Q: The target is the N-acyl amino acid synthase FeeM catalytic core domain-containing protein from Xanthomonas campestris pv. translucens.

Target sequence: MFQELEAMRNQASYQFAFYMHDELVGGARLTSVGHGLTLSERLADVRALTGAQSLLEVNRLVVREDMRGTTVATDALRQCFGWVREWTIHSGLVALCQPHFVRLYQRVGARVIAAGIPAPGISTKQYSLINLIFEE

Starting minibinder: SKVLVYIFMSLKFLIKELKKIKKGRKKLKEFEKKSKGLSKEEKLILLIKLIGGKAKKKVSKKIIKIVLKSLKNNPKAIDFGPRPED

In silico complex, binder last:
Amino acid sequence: MFQELEAMRNQASYQFAFYMHDELVGGARLTSVGHGLTLSERLADVRALTGAQSLLEVNRLVVREDMRGTTVATDALRQCFGWVREWTIHSGLVALCQPHFVRLYQRVGARVIAAGIPAPGISTKQYSLINLIFEE
Amino acid sequence: SKVLVYIFMSLKFLIKELKKIKKGRKKLKEFEKKSKGLSKEEKLILLIKLIGGKAKKKVSKKIIKIVLKSLKNNPKAIDFGPRPED
Repeated sequence: MFQELEAMRNQASYQFAFYMHDELVGGARLTSVGHGLTLSERLADVRALTGAQSLLEVNRLVVREDMRGTTVATDALRQCFGWVREWTIHSGLVALCQPHFVRLYQRVGARVIAAGIPAPGISTKQYSLINLIFEE
Repeated sequence: SKVLVYIFMSLKFLIKELKKIKKGRKKLKEFEKKSKGLSKEEKLILLIKLIGGKAKKKVSKKIIKIVLKSLKNNPKAIDFGPRPED
């Protein structure tokens, strides 16, 4: 049951892998919002908060720990976002993150649109929702 | 020292998304001409390259495995967001 939902998310997503010198150092999954597949729409009213449609949720953004303190995550996100902007109709991105990761998204031009979002059944922590709407 | 971003998704999904924009449709016409006789995996690699992307040889199911394997092989990987499942 849970494996079937994750497979559906993966098949309905743009997926990116990050490499340095042929070594896998990270990845990200960008999933369409509005089809019951994203955590953002489960925990927040994304359309009301963003005023936008055709958004993607950044999910499963992961980077190897030995890349901590480097620009790898921000550079990879910029490449992913640039490709999405150039080759898709999506108007922008959203992401949920713990507050201490908000600065990562801010470095690539995103901003916080809601804070203190509870995640019942997932964790006791509260999350920030960020977005980035592409300029025309 | 530069991170390279590789694109992984199903051929069917990529074609559907490219049909939505004018320059994607233009690339799909070029793709139709160049892709005759190619396997599904070869077609995906060709299409990703035609739109300026980077692709690995493996199909999208294997790409999902590669991302998941990277997480399992490095348990200290930094995960920047909550996950709805495990």

A: All structures and binding outcomes here are computed, not measured.

Q: The first mutant combines F13->W, E17->R and I66->P. Binder F13 touches target A12, S13 and Y14, E17 hydrogen-bonds to target Y14, and I66 grazes target L24. Would you keep it or drop it?

A: Drop it; predicted binding suffers. W13 shifts to target Q11 and A12, R17 trades the Y14 hydrogen bond for one to target S32, and P66 makes no lasting contact. A loosened hold on Y14 may contribute, as may proline disrupting a helix.

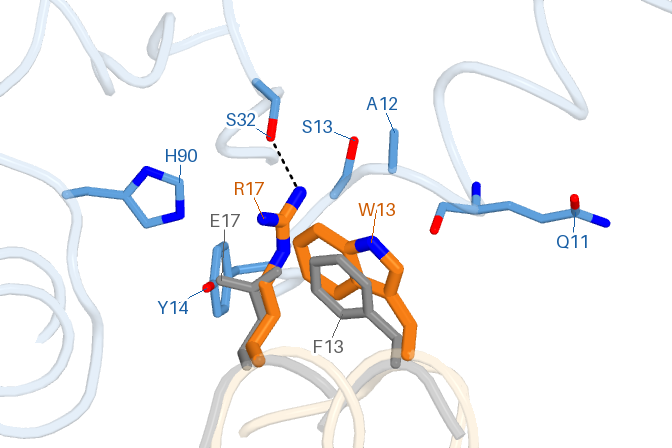
F13->W and E17->R near target Q11 to Y14 and S32, with old side chains gray, new ones orange and target residues blue. In every panel, a dashed line is a polar contact in that particular model; some don't hold up in repeat predictions, and the text doesn't count them.

Q: Binder I51 rests against target W83 and W87, and G81 skims target L96 and C97. If I introduce I51->T and G81->T, does binding go down?

A: No, it is predicted to go up, and this becomes the working design. T51 stays against both tryptophans and adds a hydrogen bond to W83, while T81 meets target N59 and bonds to the R60 backbone. Threonine offers a hydroxyl alongside a packing surface, which could help at either site.

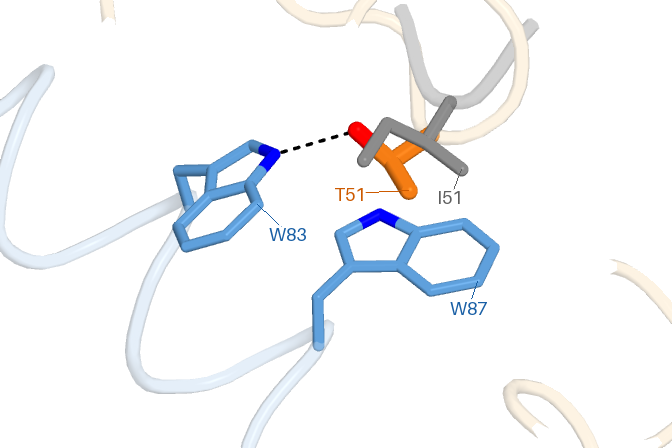
I51->T beside target W83 and W87.

Q: Binder K72 has no stable target contact. Should K72->Y go into the affinity-maturation round?

A: Yes; it seems to boost predicted binding, so it joins the working design. Y72 lies against target R60 and V62. An aromatic ring probably suits that arginine better than another positive charge does.

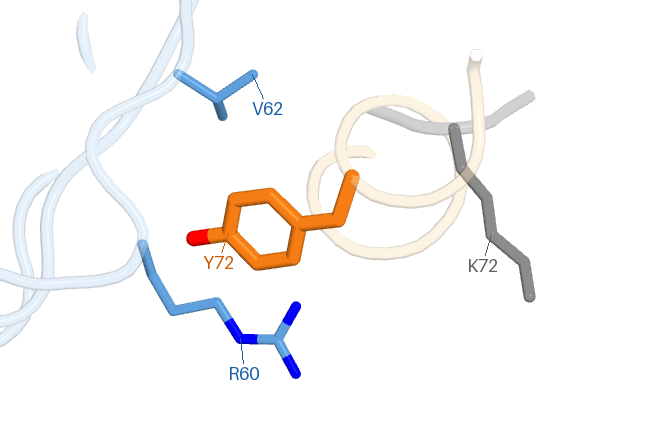
K72->Y beside target R60 and V62.

Q: Next come E17->L, K56->I and D79->P. Binder E17 now hydrogen-bonds to target Y14 and H90, K56 touches target Y19 and forms a salt bridge with D22, and D79 brushes target L61, V62 and F101. Keep or drop?

A: Drop it; predicted binding suffers badly. L17 touches target Y14, W83 and T88 but cannot form side-chain hydrogen bonds, I56 loses contact, and P79 remains peripheral. Lost polar bonds or a proline-constrained loop could be responsible.

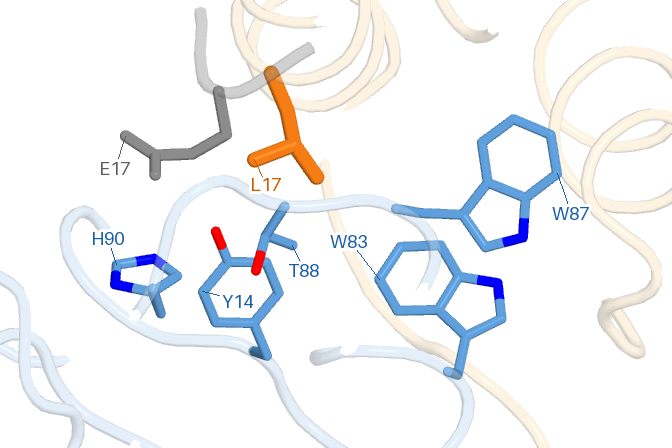
E17->L among target Y14, W83, T88 and H90.

Q: If I introduce K56->D alone, replacing the lysine that meets target Y19 and D22, does binding go down?

A: No, it holds steady in the prediction, and the working design keeps K56. D56 loses both partners, so that salt bridge looks dispensable and is unlikely to explain the previous drop by itself.

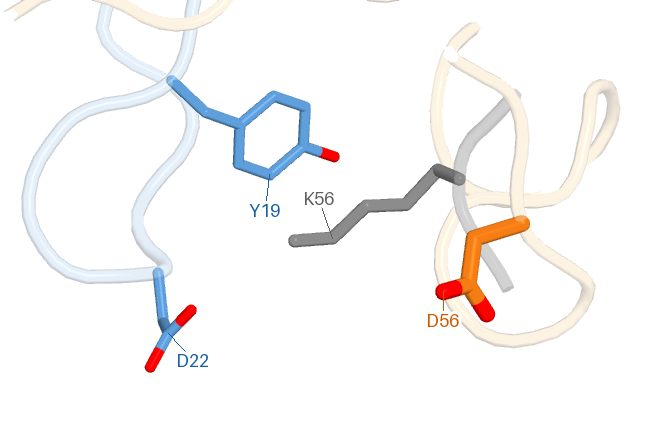
K56->D near target Y19 and D22.

Q: Binder M9 touches target Y14, and D86 grazes target P120. Should M9->L and D86->Q go into the maturation round?

A: Optional; predicted binding seems unaffected, and neither is adopted. L9 offers Y14 a similar hydrophobic surface, while Q86 gives up only a marginal contact.

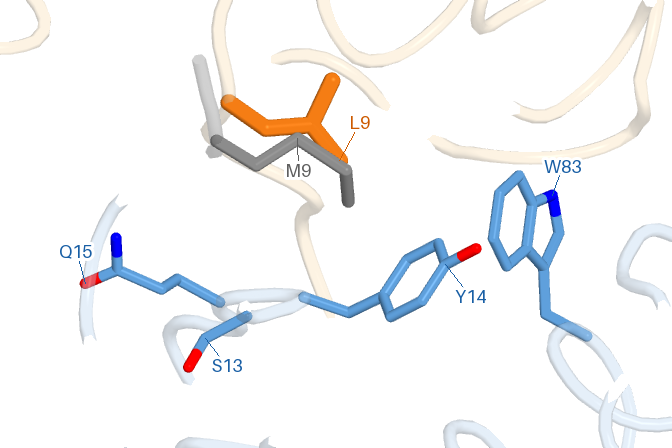
M9->L near target Y14 and W83.

Q: Would you keep S1->W, F8->I and P84->D? Binder S1 has no lasting contact, F8 pairs its backbone with target Q15 and lies along Q15 to A17, and P84 touches target R9.

A: Drop them; predicted binding falls sharply. W1 settles against target F18, M20, V25, V72 and D75, I8 moves to target Y14, and D84 forms a salt bridge with target R9 but nears the like-charged E6. The binder shifts, with its L4 pairing with target A17 instead of Y19. Tryptophan may compete for the patch that binder V3 occupies, pulling the strand out of register.

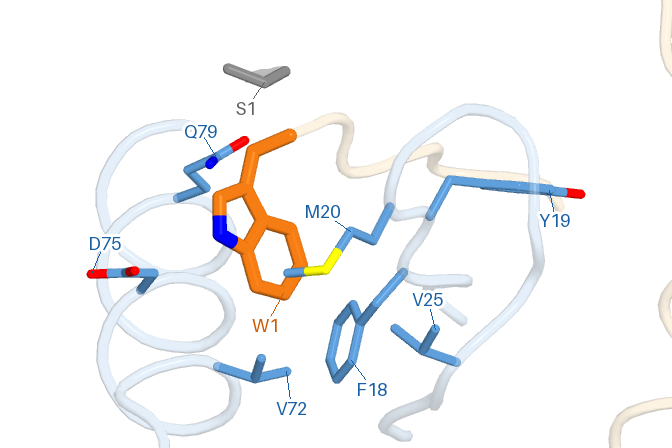
S1->W near target F18, M20, V72 and D75, with the old binder overlaid on the new pose.

Q: Binder F13 spans target Q11 to Y14, E17 bonds to target Y14 and H90, and L68 touches target L24. With F13->L, E17->T and L68->M, does binding go down?

A: No, modelled binding holds, and the working design stands. L13 retains target S13 and Y14, T17 still hydrogen-bonds to Y14, and M68 only skims target R60. Arginine and leucine at 17 both lacked that hydrogen bond, hinting that it matters, though each came with other mutations.

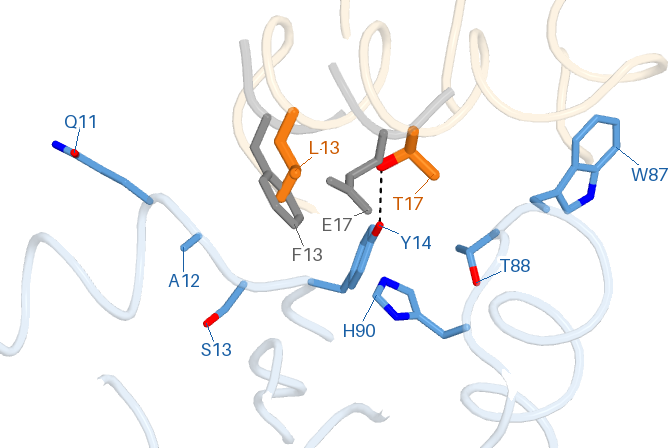
F13->L and E17->T near target S13, Y14, T88 and H90.

Q: Should F8->L, K23->Y and F80->I go into the round? Binder F8 lines target Q15 to A17, K23 touches target W87 and forms a salt bridge with E86, and F80 nestles among target L61, V63, A73, F101 and L104.

A: Optional; computed binding seems unaffected, so they are left out. L8 preserves the strand contacts, Y23 keeps only W87, and I80 keeps F101 and the backbone bond to L61. Backbone pairing may matter more than the rings at 8 and 80.

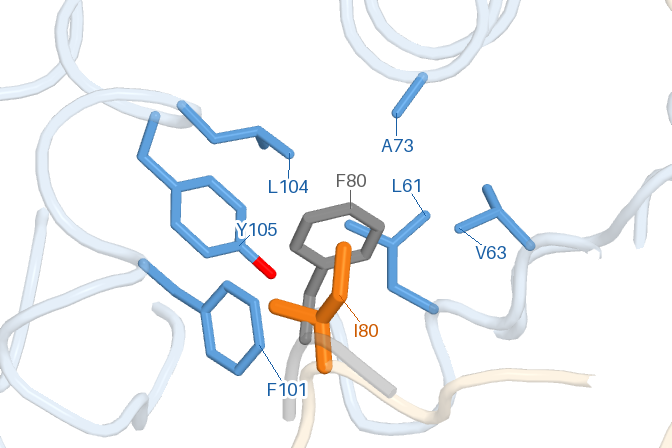
F80->I among target L61, V63, A73, F101 and L104.

Q: Binder L4 pairs its backbone with target Y19, and M9 touches target Y14. Keep or drop L4->K with M9->F?

A: Either way; predicted binding doesn't shift, and the working design is unchanged. K4 keeps the pairing, which needs no particular side chain. F9 extends to target Q15, F16 and W83, yet the added contact brings no evident gain.

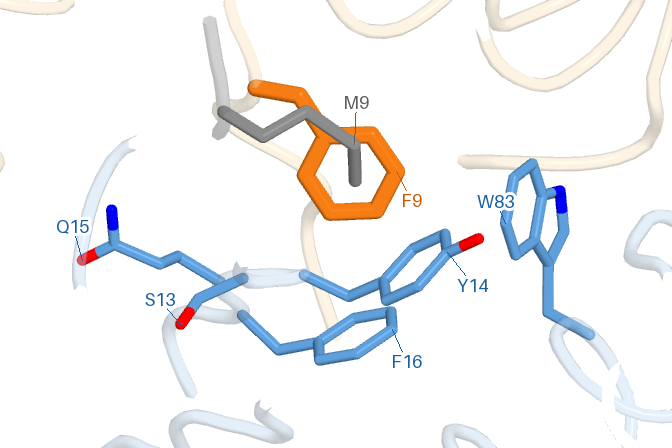
M9->F beside target Y14, Q15, F16 and W83.

Q: Binder F8 lies along target Q15 to A17, and F80 fills the pocket by target L61 and F101. Do F8->I and F80->L send binding down?

A: No, it is expected to hold steady, and neither is carried forward. I8 keeps the strand contacts, and L80 retains most of the pocket. Both sites seem to accept aliphatic side chains, so I8 alone probably doesn't explain the earlier slipped strand.

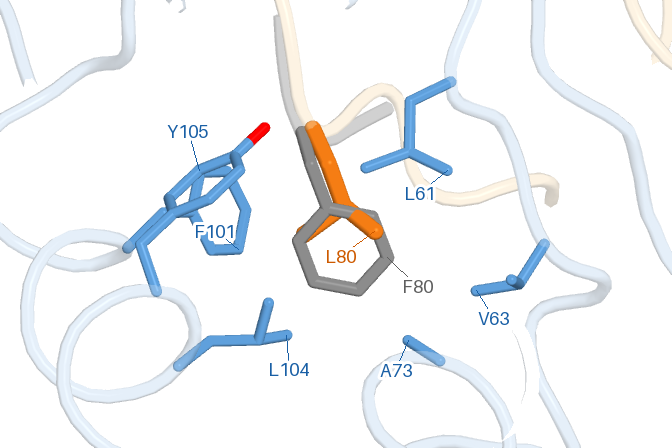
F80->L among target L61, V63, F101 and L104.

Q: Should L4->I, K65->Q and D79->H go into the round? Binder L4 pairs with target Y19, K65 has no lasting contact, and D79 brushes target L61, V62 and F101.

A: Yes; together they seem to boost predicted binding, and they enter the working design. I4 keeps the pairing, Q65 grazes target Q15, and H79 rests on target V62. Binder F80 also gains a backbone hydrogen bond to target Y105. Isoleucine's preference for strands or histidine's packing could help, but the credit can't be divided.

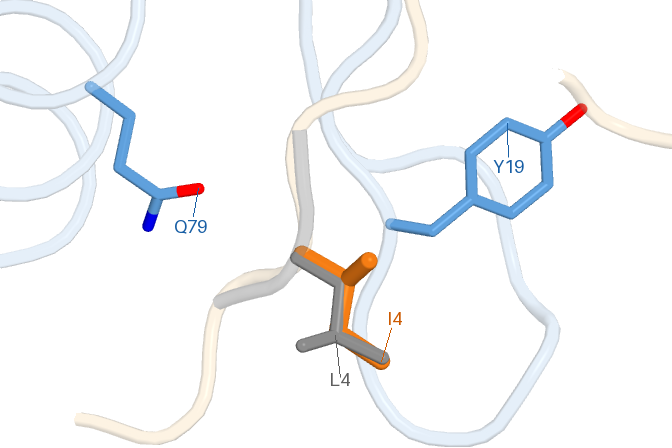
L4->I near target Y19 and Q79.

Q: Binder A77 lightly touches target V62, V63 and E65. Keep or drop A77->S?

A: Either way; modelled binding doesn't move, and A77 stays. Serine makes the same faint contacts, its hydroxyl apparently finding no target partner.

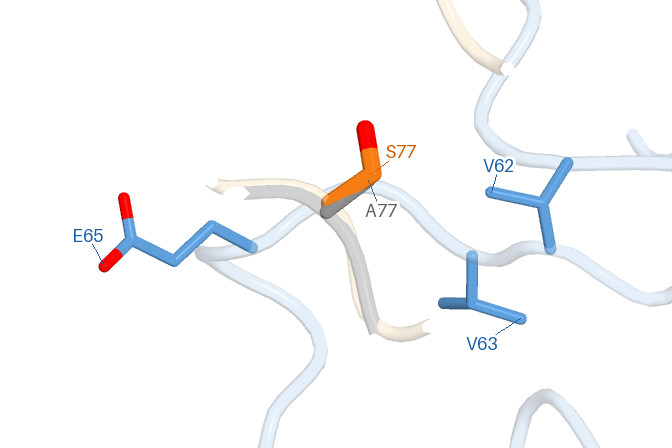
A77->S near target V62, V63 and E65.

Q: Binder L38 makes no stable target contact. If I introduce L38->M, does binding go down?

A: No, the prediction is level, and L38 stays. M38 is also away from the interface, which likely explains the indifference.

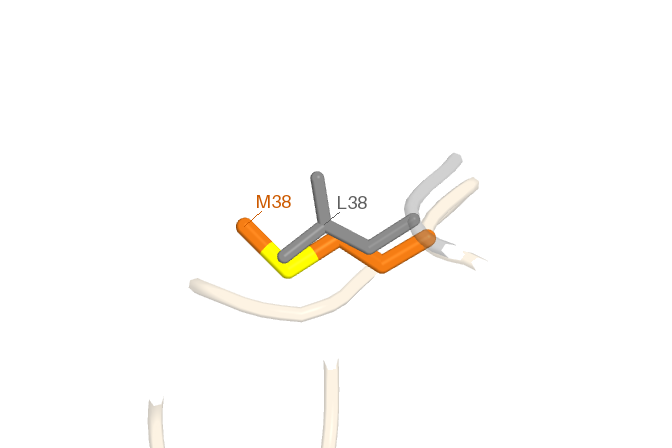
L38->M, with no target residue near enough to draw.

Q: Binder V67 leans on target L24. Should V67->S go into the round?

A: Optional; predicted binding seems unaffected, and V67 remains. S67 scarcely reaches L24, suggesting that this hydrophobic contact contributes little.

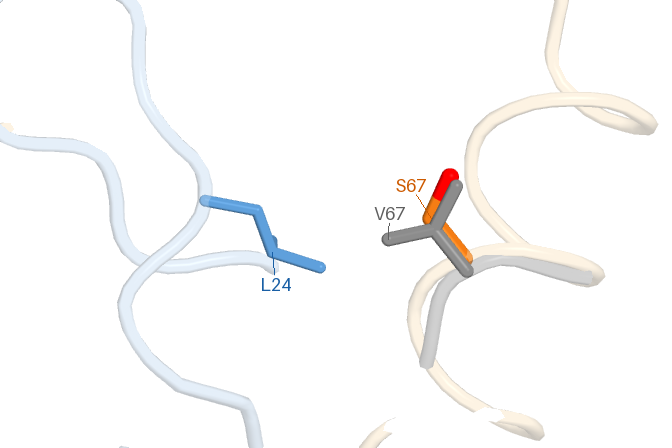
V67->S beside target L24.

Q: Binder Y72 now rests against target R60. Keep or drop Y72->W?

A: Either way; computed binding doesn't shift, and Y72 stays. W72 covers target R60 and V62, so either ring appears to serve.

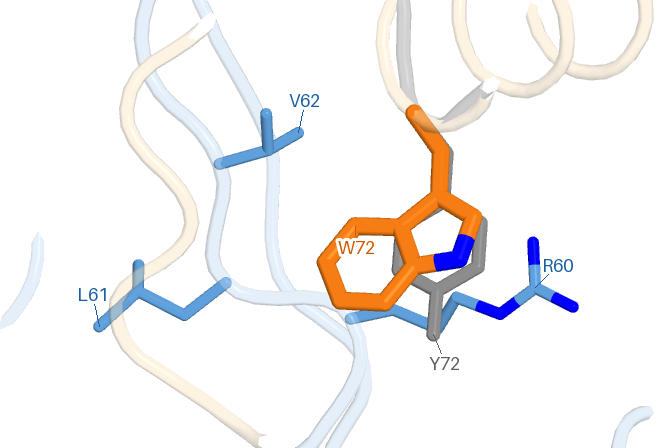
Y72->W beside target R60 and V62.

Q: Binder Y6 pairs with target A17 and touches Y19, I7 sits against target F16 and W83, and Y72 meets target R60. With Y6->F, I7->N and Y72->F, does binding go down?

A: Yes, predicted binding drops steeply, so the working design stands. F72 keeps R60, but the strand slips: F6 pairs with target Q15, and N7 bonds to target N10 and Q15, leaving F16 and W83. Polar asparagine plausibly fits that aromatic patch poorly, though it isn't tested alone.

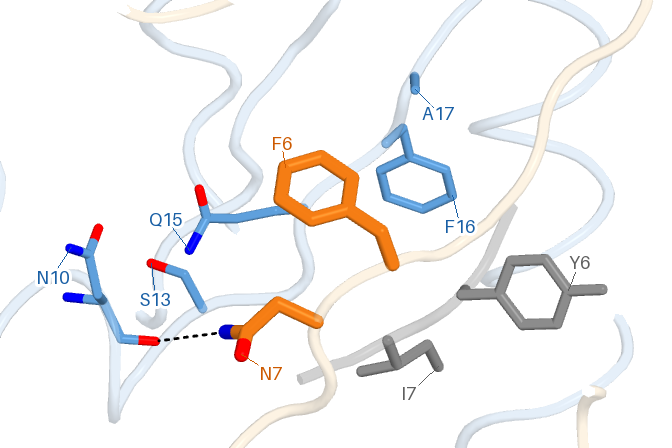
Y6->F and I7->N near target N10 and Q15 to A17, with the old binder overlaid on the new pose.

Q: Should L50->I, L68->R and L71->Y go into the round? Binder L50 grazes target W87, L68 touches target L24, and L71 meets target G26, V62 and R64.

A: No; they seem to undermine predicted binding and are left out. I50 loses contact, and Y71 keeps target V62 and R64 while reaching V25 and bonding to the L24 backbone. R68 approaches target R60, and that repulsion may contribute, since neutral methionine at 68 was tolerated.

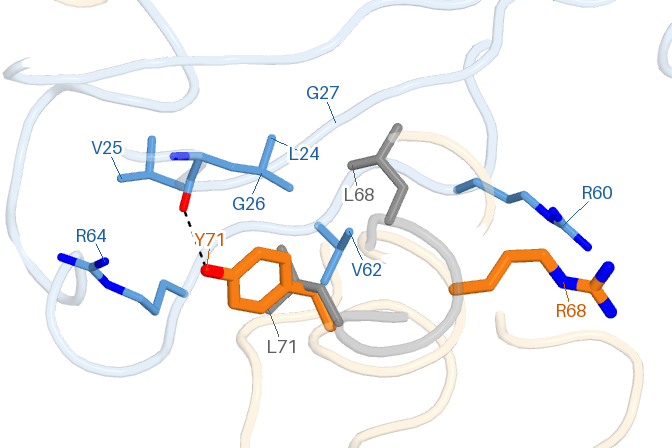
L71->Y and L68->R near target L24, V25, R60, V62 and R64.

Q: Which design is best overall?

A: The one carrying L4->I, I51->T, K65->Q, K72->Y, D79->H and G81->T. Its interface is modelled with confidence, and it is predicted to bind far better than the start.

Final sequence: SKVIVYIFMSLKFLIKELKKIKKGRKKLKEFEKKSKGLSKEEKLILLIKLTGGKAKKKVSKKIIQIVLKSLYNNPKAIHFTPRPED

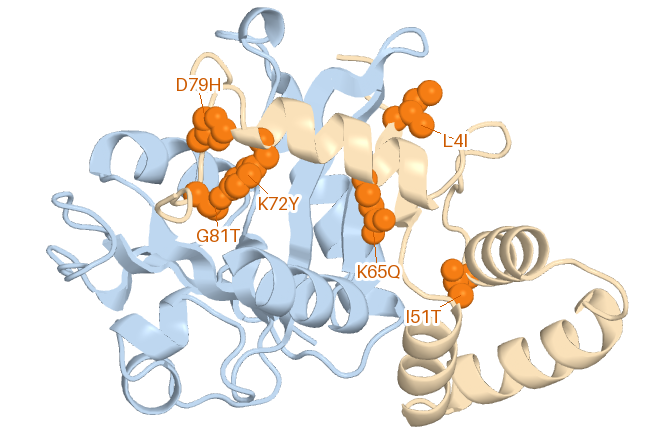
The final complex, with target pale blue, binder pale orange and side chains that differ from the start as orange spheres.

Q: What does this target want from a binder?

A: The predictions favor a binder strand at 4 to 8 paired with target Q15 to Y19, with hydrophobic V3, V5 and I7 covering the surface around target F16, F18 and W83. A second stretch, binder 78 to 81, bonds to the backbone of target R60 to V63 and places a sizeable hydrophobic residue at 80 by target L61 and F101.

They also favor tyrosine or tryptophan at binder 72 against target R60, and probably a hydrogen-bonding residue at 17 for target Y14. Threonines at 51 and 81 are favored as a pair, and I4, Q65 and H79 as a group.

The likely things to avoid, all inferred from combined mutations, are bulk at binder 1, a polar residue at 7, positive charge near target R60, and proline at 66 or 79. The mutants that shift the strand's register are among those with the weakest predicted binding.